# Nanobody designs against gamma-interferon-inducible lysosomal thiol reductase

The target is gamma-interferon-inducible lysosomal thiol reductase isoform X2, from the melanogaster subgroup.

Target sequence: MNMRGVSSRNLSHNIFAVDGSCDIWALLVSKSQLHDRAASKVVVTVYYEALCPDSKYFLAKQLLPTFKIAKSIMEVKLAPYGKAKTKQYNGKITFDCQHGPTECQANIYHACAAEMIEDPLLRLEVATCMIMDNRLPEEAMYKCAKQFNFDVTIIQNCFESNRGVDLLKVIGEATHLLRPPVTFIPTITIDGSQGRQESILKDLFSEICKAAGDSEEVKDVCQN

Starting nanobody, numbered sequentially along the chain: QVQLQESGGGLVQAGGSLRLSCAASGTISSIYRMGWYRQAPGKEREFVATINRRGRAYYADSVKGRFTISRDNAKNTVYLQMNSLKPEDTAVYYCAVFGIDASGGFIQLTYWGQGTQVTVSS

Here is the predicted structure of the unmutated complex.
């Protein structure tokens, strides 16, 4: 979730005395605790579906290879949801996923892995491993978490709790806020902008380098 | 609806053994995983062991090597063999069953047992 330029953010006004002279500091402090990585890095958000072949291709052939060489200048956010729908009746949340209930299950495992794995490279490696074969989402998660030495029970507990369902719901809300609306999966934003999807899908590294500034670190990564 | 019947709790001395069982009944065709959790007084409920439909088991580090989970898919029953019990294992043990229903859209179904008391005296 990136709330910059978004209407419903209220997190920032609670700490202050009523004088408005300190308001900017409190707002910036809340966001600045996240900013050390986001402010200096190009943020790539991938809106995808766990059973979508094009999503699988992008993660495996563009996203992970690019991140391995450019992680010092980029941050990745994963948004598994795509063209799913969320419904809420009597306090219960249900999902309808484009590739059926197996995709809903896989999307929640992806959301949980993205949330619970703190190391960004490990997070992307596990997600990319899982998307390679999601026919049995639980087994894919077990295999991939074990392959990268991550505790399977951390992801499984997230999946089985209210947290997993709530994560997918929030990802869905973020997906529905995207403008222009998502019509093709995957859809990628770079610093919140969709830009030219065809160019991004074919050569993510080049598009990251175009969006990055001209720091010494960016020159070191992008001029090779 | 799924109904859970737990049994096998009780009082045992340190070093002893207990076997818990939990039978699931009702509309259960969507169950993919069964497990055991425990809650000591004043603490959060914690994971103990889980087993999926294919028989793959996982254990909390604190019980690995001492506890064994198994399941009988024909009876929809999960067992927890607890050996080398310690006073730290004293808790209410809960059976948990995890299912998916896709008949009216995807929804996760979680069912909890009533809990069975395990008390390990020193």
């Amino acid at each position: 979730m990136n709330m910059r330029g978004v209407s419903s953010r209220n997190l920032s006004h609670n700490i202050f005395a009523v004088d408005g002279s300190c308001d900017i500091w409190a707002l910036l402090v809340s966001k600045s605790q996240l900013h050390d990585r986001a402010a200096s890095k190009v943020v790539v958000t991938v809106y995808y579906e766990a059973l979508c072949p094009d999503s699988k291709y992008f993660l495996a052939k563009q996203l992970l290879p690019t991140f391995k060489i450019a992680k010092s200048i980029m941050e990745v956010k994963l948004a598994p949801y795509g063209k799913a729908k969320t419904k809420q009746y009597n306090g219960k949340i249900t999902f309808d996923c484009q590739h059926g209930p197996t995709e809903c299950q896989a999307n929640i495992y992806h959301a949980c892995a993205a949330e619970m794995i703190e190391d960004p490279l490990l997070r992307l490696e596990v997600a990319t491993c899982m998307i390679m074969d999601n026919r049995l989402p639980e087994e894919a998660m077990y295999k991939c978490a074990k392959q990268f030495n991550f505790d399977v029970t951390i992801i499984q507990n997230c999946f089985e709790s209210n947290r997993g369902v709530d994560l997918l719901k929030v990802i869905g809300e973020a997906t529905h806020l995207l403008r222009p609306p998502v019509t093709f999966i995957p859809t990628i934003t770079i610093d919140g902008s969709q830009g030219r999807q065809e160019s991004i899908l074919k050569d993510l590294f080049s598009e990251i380098c175009k969006a990055a500034g001209d720091s010494e670190e960016v020159k070191d990564v992008c001029q090779n | 609806q799924v109904q859970l019947q737990e049994s096998g709790g009780g009082l045992v001395q340190a070093g002893g053994s207990l076997r818990l069982s939990c039978a699931a009944s009702g509309t259960i065709s969507s169950i993919y995983r069964m497990g055991w959790y425990r809650q000591a007084p004043g603490k959060e409920r914690e994971f103990v062991a889980t087993i999926n439909r294919r028989g793959r088991a996982y254990y909390a580090d604190s019980v690995k090597g001492r506890f064994t989970i198994s399941r009988d898919n024909a009876k929809n029953t999960v067992y927890l063999q607890m050996n080398s019990l310690k006073p730290e294992d004293t808790a209410v043990y809960y059976c948990a069953v995890f299912g998916i229903d896709a008949s009216g859209g995807f929804i996760q179904l979680t069912y909890w047992g009533q809990g069975t008391q395990v008390t390990v005296s020193s």

All structures and binding changes described here are computational predictions, not experimental observations.

## Design 1: F98L

Following F98L in the binder's CDR3, the complex shows weaker predicted binding than the start. Leucine replaces an aromatic ring with a smaller, branched side chain. Neither sequence has a reliable pose on the target, so contacts cannot explain the difference. Phe98 stays.

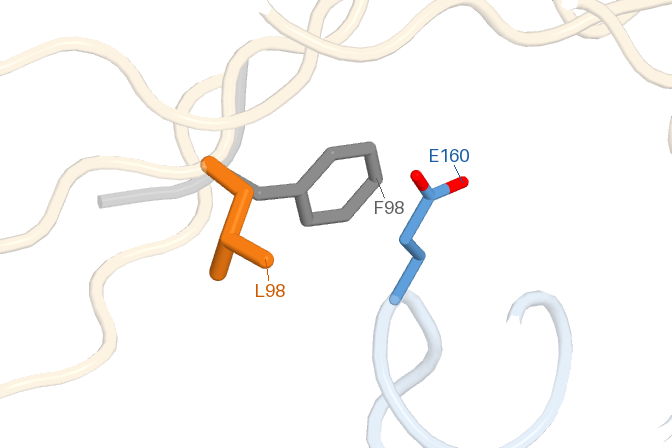
F98L near target Glu160, with the old side chain in gray, the new one in orange and target residues in blue. The close-ups each come from a single predicted structure, whose polar contacts are dashed; a bond that most other predictions lack is treated as absent in the text.

## Design 2: Y58D and A102M

Against the starting design, the Y58D/A102M variant wins by a wide margin on predicted affinity. A well-defined pose now appears. In CDR3, Met102 packs against target Pro101, a nonpolar ring that a long, flexible side chain can plausibly cover better than alanine. Asp58 in CDR2 makes no consistent target contact. Their separate contributions are unknown, and both carry forward.

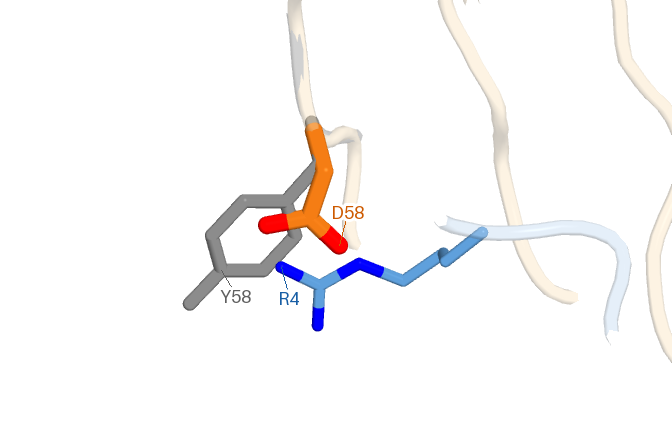
Y58D, shown with target Arg4.

## Design 3: G35H and I107N

The model says G35H with I107N greatly weakens the interface, and no reliable pose remains. Binder Ile107 in CDR3 had rested against target Lys92, whose hydrocarbon stem may suit a nonpolar partner better than asparagine. Gly35 in CDR1 had no regular target contact, but a histidine there could crowd the nanobody's own structure. Neither mutation is kept.

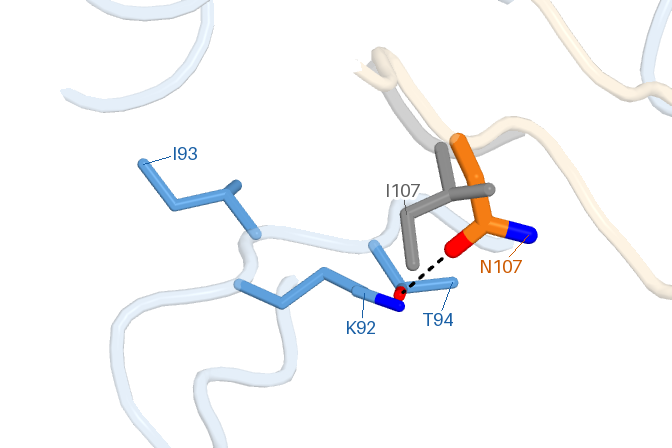
I107N, shown with target Lys92, Ile93 and Thr94.

## Design 4: D58E and I100L

Following D58E and I100L, predicted binding is severely impaired. Both changes are conservative: one lengthens a CDR2 acid, and the other moves a branch point in CDR3. Binder Asp58 had no lasting target contact and Ile100 only grazed target Phe159, so the contacts do not explain why the pose becomes uncertain. Both mutations are dropped.

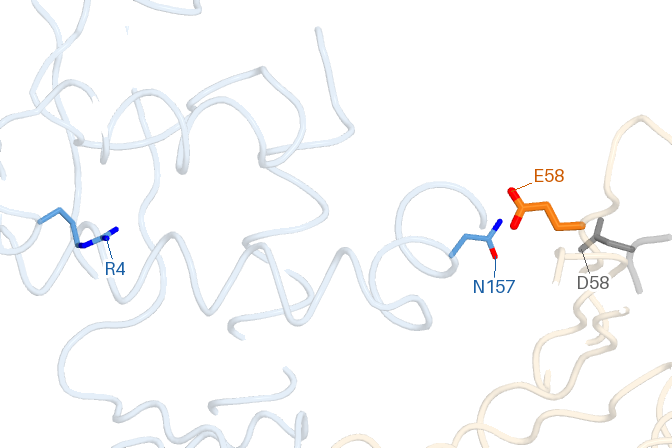
D58E, shown with target Arg4 and Asn157.

## Design 5: R33G

Against the best design so far, R33G loses heavily on predicted affinity. Binder Arg33 in CDR1 had formed a salt bridge with target Glu160. Glycine removes both the reach and the charge, and the model no longer places the binder with confidence. This single mutation suggests that the side chain at position 33 helps anchor the complex. Arg33 stays.

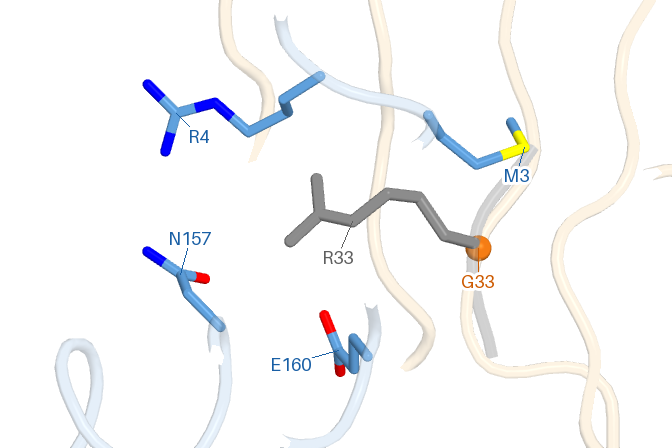
R33G, shown with target Met3, Arg4, Asn157 and Glu160.

## Design 6: F98Y and F106Y

The model says F98Y with F106Y strengthens the interface. Each adds a hydroxyl to a CDR3 ring. Binder Tyr98 keeps the packing against target Glu160 and Ser161 and adds a hydrogen bond to the Ser161 backbone. Binder Tyr106 retains the backbone-to-backbone hydrogen bond with target Phe95 and the packing against Phe95, Cys104, Gln105 and Ile108, while exchanging Phe159 for Pro101.

The pose also shifts. Binder Arg53 gains a salt bridge with target Glu160, Ile100 settles against Phe159, and Met102 reaches Gln105. The gain may come from either tyrosine or from this rearrangement, and both mutations carry forward.

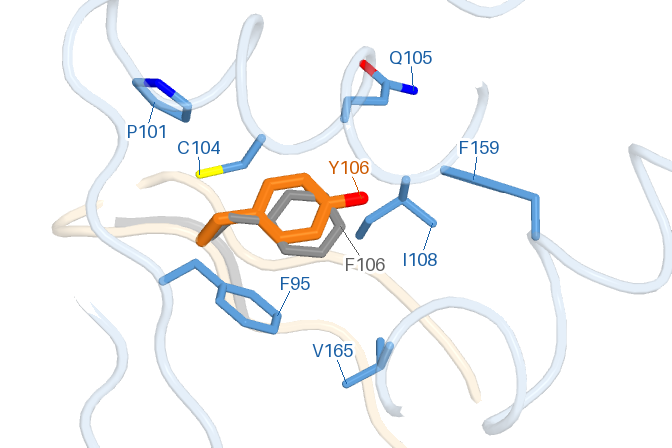
F106Y, shown with target Phe95, Pro101, Cys104, Gln105, Ile108, Phe159 and Val165.

## Design 7: Y32R and Y106R

Following Y32R and Y106R, the complex shows much poorer predicted binding and has no dependable pose. Binder Tyr32 in CDR1 had packed against target Phe159 and Glu160, while Tyr106 had occupied the largely nonpolar patch around target Phe95 and Ile108. Placing a charge against either surface could be costly. Both tyrosines stay.

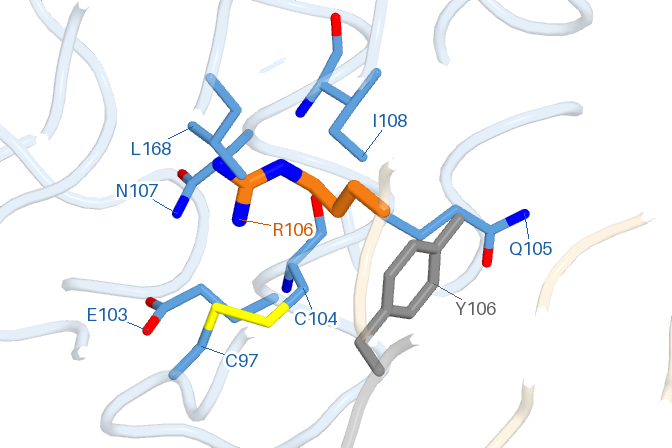
Y106R, shown with nearby target residues including Cys104, Gln105 and Ile108.

## Design 8: Y32I and I107V

Against the best design so far, the Y32I/I107V variant wins on predicted affinity. The smaller side chains keep the same partners: binder Ile32 lies against target Phe159 and Glu160, and Val107 against target Lys92 and Thr94.

The reduced bulk may let the binder reseat, since the pose shifts. Binder Arg33 now packs against target Glu160 and forms a salt bridge with it, and Asn52 hydrogen-bonds to the same residue. Binder Arg53 loses its bridge to Glu160, and Met102 leaves target Gln105. Both mutations carry forward.

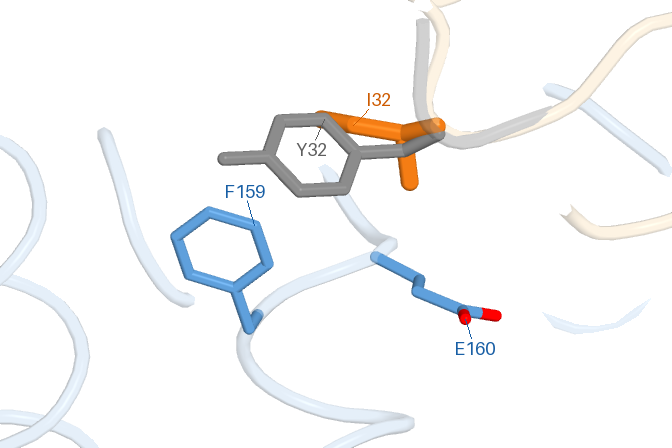
Y32I, shown with target Phe159 and Glu160.

## Design 9: Y98A and G105K

The model says Y98A with G105K sharply weakens the interface, leaving the pose unresolved. Alanine lacks the ring and hydroxyl with which binder Tyr98 engaged target Glu160 and Ser161. In CDR3, Gly105 had only brushed target Thr94, Phe95 and Pro101, and there may be little room for lysine. Either change could be responsible, and neither is kept.

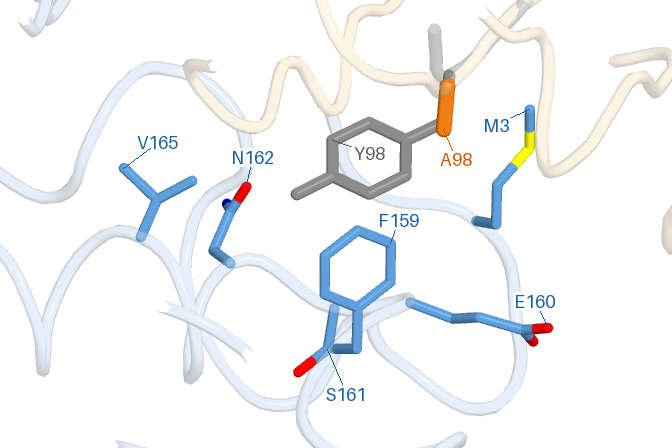
Y98A, shown with nearby target residues including Phe159, Glu160 and Ser161.

## Design 10: A96I and Y106D

Following A96I and Y106D, predicted binding falls steeply and the pose is no longer reliable. Aspartate puts a short, charged group where binder Tyr106 had covered target Phe95, Pro101 and Ile108, probably a poor chemical match. Ala96, at the base of CDR3, had no persistent target contact, so any effect of isoleucine may be indirect. Both are dropped.

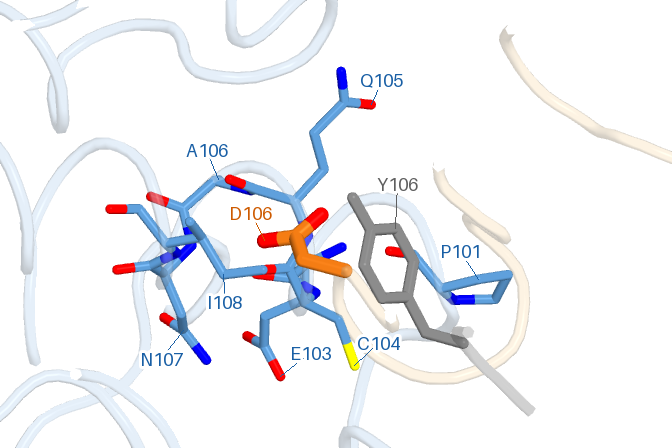
Y106D, shown with nearby target residues including Pro101, Cys104, Gln105 and Ile108.

## Design 11: R33K

Against the best design so far, R33K wins on predicted affinity. Binder Lys33 still packs against target Glu160, but as the pose shifts, a hydrogen bond to that residue's backbone replaces arginine's salt bridge. That particular bridge is therefore dispensable. Together with R33G, this suggests a need for a long, basic side chain, with the slimmer lysine fitting better. Lys33 carries forward.

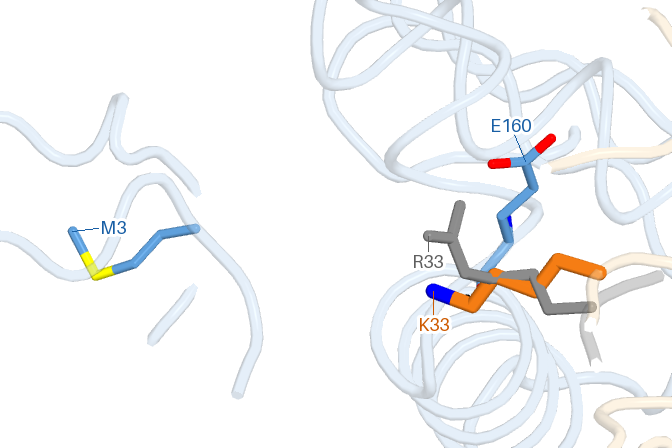
R33K, shown with target Met3 and Glu160.

## Design 12: I32Y and Y106F

The model says I32Y with Y106F weakens the interface. Both restore starting residues. Binder Tyr32 touches target Glu160 but lacks isoleucine's contact with Phe159. Binder Phe106 keeps the tyrosine's contacts and adds Phe159, which Ile100 also reaches. However, binder Tyr98 loses its packing against target Glu160 and Ser161 and its hydrogen bond to the Ser161 backbone, which may outweigh those gains. Ile32 and Tyr106 stay.

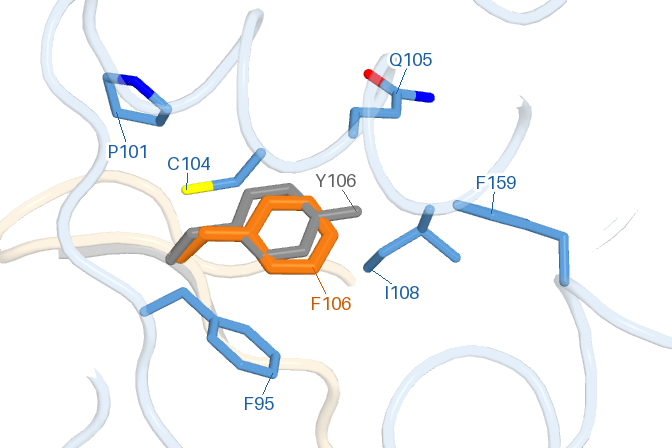
Y106F, shown with target Phe95, Pro101, Cys104, Gln105, Ile108 and Phe159.

## Design 13: D58Y and Q108R

Following D58Y and Q108R, the complex shows impaired predicted binding. Binder Tyr58 gains a hydrogen bond to target Asn157. In CDR3, Arg108 keeps glutamine's hydrogen bond to the target Phe159 backbone and its contact with Val165, but no longer packs against Phe159. Binder Ile32 also loses Phe159, while Lys33 and Tyr98 lose their packing against target Glu160. The added hydrogen bond apparently cannot offset this loosening. Neither mutation is kept.

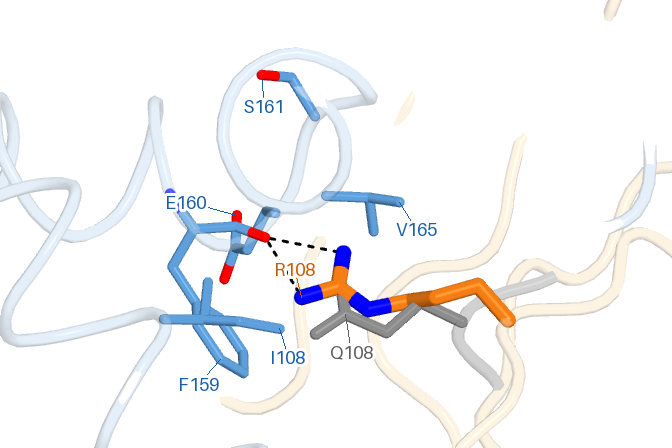
Q108R, shown with target Ile108, Phe159, Glu160, Ser161 and Val165.

## Design 14: Y106F and V107L

Against the best design so far, the Y106F/V107L variant loses badly on predicted affinity. Binder Phe106 keeps the same contacts as tyrosine, while Leu107 holds target Lys92 but loses Thr94. Valine and isoleucine branch close to the backbone, which may suit this target strand better than leucine does. The small contact change does not fully explain so large a drop. Both mutations are dropped.

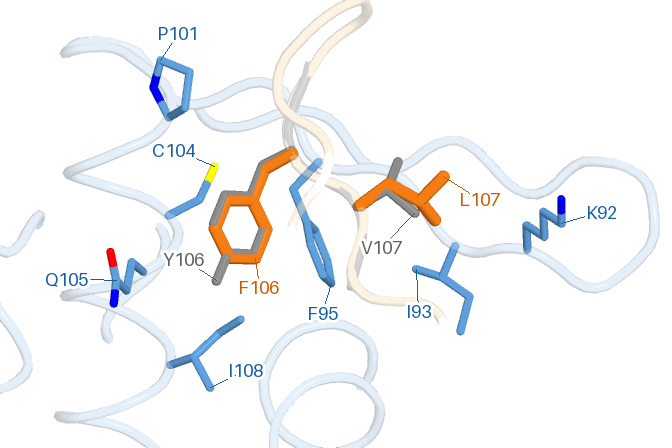
Y106F and V107L, shown with nearby target residues including Lys92, Ile93, Phe95 and Ile108.

## Design 15: R54I and Y106L

The model says R54I with Y106L greatly weakens the interface, and the binder's placement becomes uncertain. Arg54 in CDR2 had formed a salt bridge with target Glu138 and packed against Tyr142, and isoleucine cannot supply that charge. Binder Leu106 is nonpolar but lacks the broad ring that had covered the target's Phe95 patch. Either loss could matter, and neither mutation is kept.

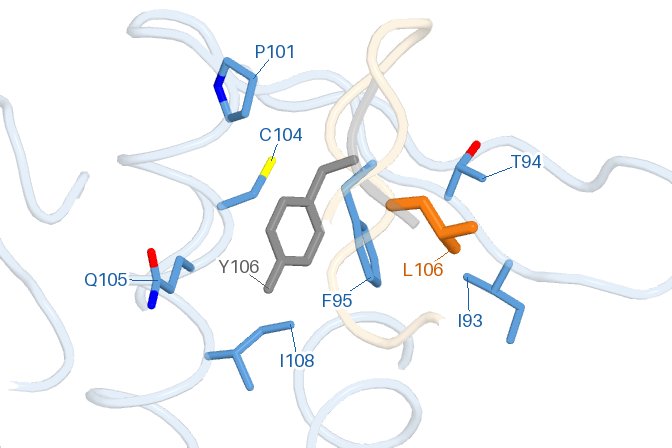
Y106L, shown with nearby target residues including Phe95, Pro101, Cys104 and Ile108.

## Design 16: K33S and G105E

Following K33S and G105E, predicted binding is far weaker, with no trustworthy pose. Serine is probably too short to reproduce binder Lys33's packing and backbone hydrogen bond at target Glu160. Glutamate adds bulk and charge where binder Gly105 had skimmed target Thr94 and Phe95. Their effects cannot be separated, and both are dropped.

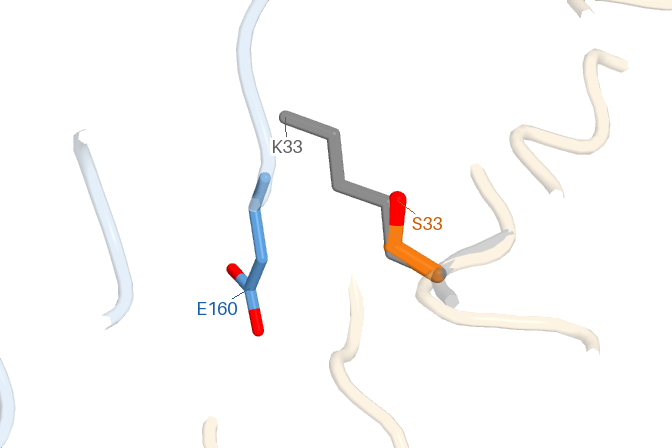
K33S, shown with target Glu160.

## The best design

Design 11 is the best overall, with a confidently modelled interface and far better predicted binding than the start. It carries Y32I, R33K, Y58D, F98Y, A102M, F106Y and I107V.

Final sequence: QVQLQESGGGLVQAGGSLRLSCAASGTISSIIKMGWYRQAPGKEREFVATINRRGRADYADSVKGRFTISRDNAKNTVYLQMNSLKPEDTAVYYCAVYGIDMSGGYVQLTYWGQGTQVTVSS

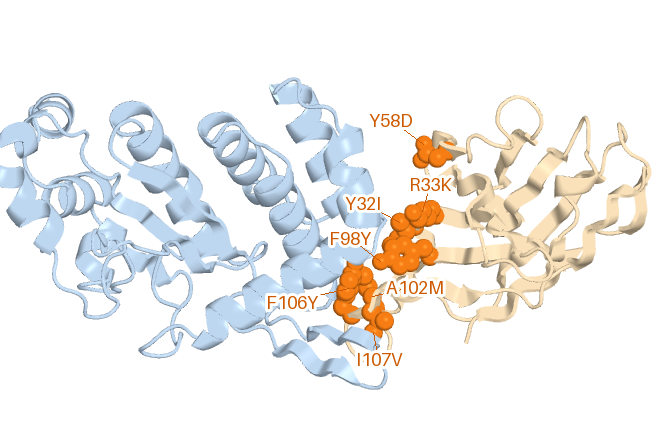
The whole final complex, with the target in pale blue, the binder in pale orange and side chains that differ from the start as orange spheres.

## What this target wants from a binder

The predictions favor close engagement of target Phe159, Glu160 and Ser161. On the binder, that means compact, nonpolar Ile32, long, basic Lys33, and tyrosine at 98 for packing and hydrogen bonding. Binder Gln108 hydrogen-bonds to the Phe159 backbone and packs against Phe159 and Val165.

At the target patch formed by Phe95, Pro101, Cys104, Gln105 and Ile108, they favor an aromatic residue at binder position 106, preferably tyrosine, with its backbone paired to Phe95. Beside it, a beta-branched residue such as Val107 lies against target Lys92 and Thr94, and Met102 covers Pro101.

CDR2 supplies positive charge for the target's acids. Binder Arg53 and Arg54 pair with Glu138, while Arg56 pairs with Glu160 and hydrogen-bonds to Asn157. Binder Asn52 also hydrogen-bonds to Glu160. None of these CDR2 residues is tested alone.

The predictions argue against short side chains at binder position 33, non-aromatic residues at 98 or 106, large charged replacements for Gly105, and asparagine or leucine at 107. Most of this evidence comes from paired mutations, so the preference at position 33 is the most directly supported.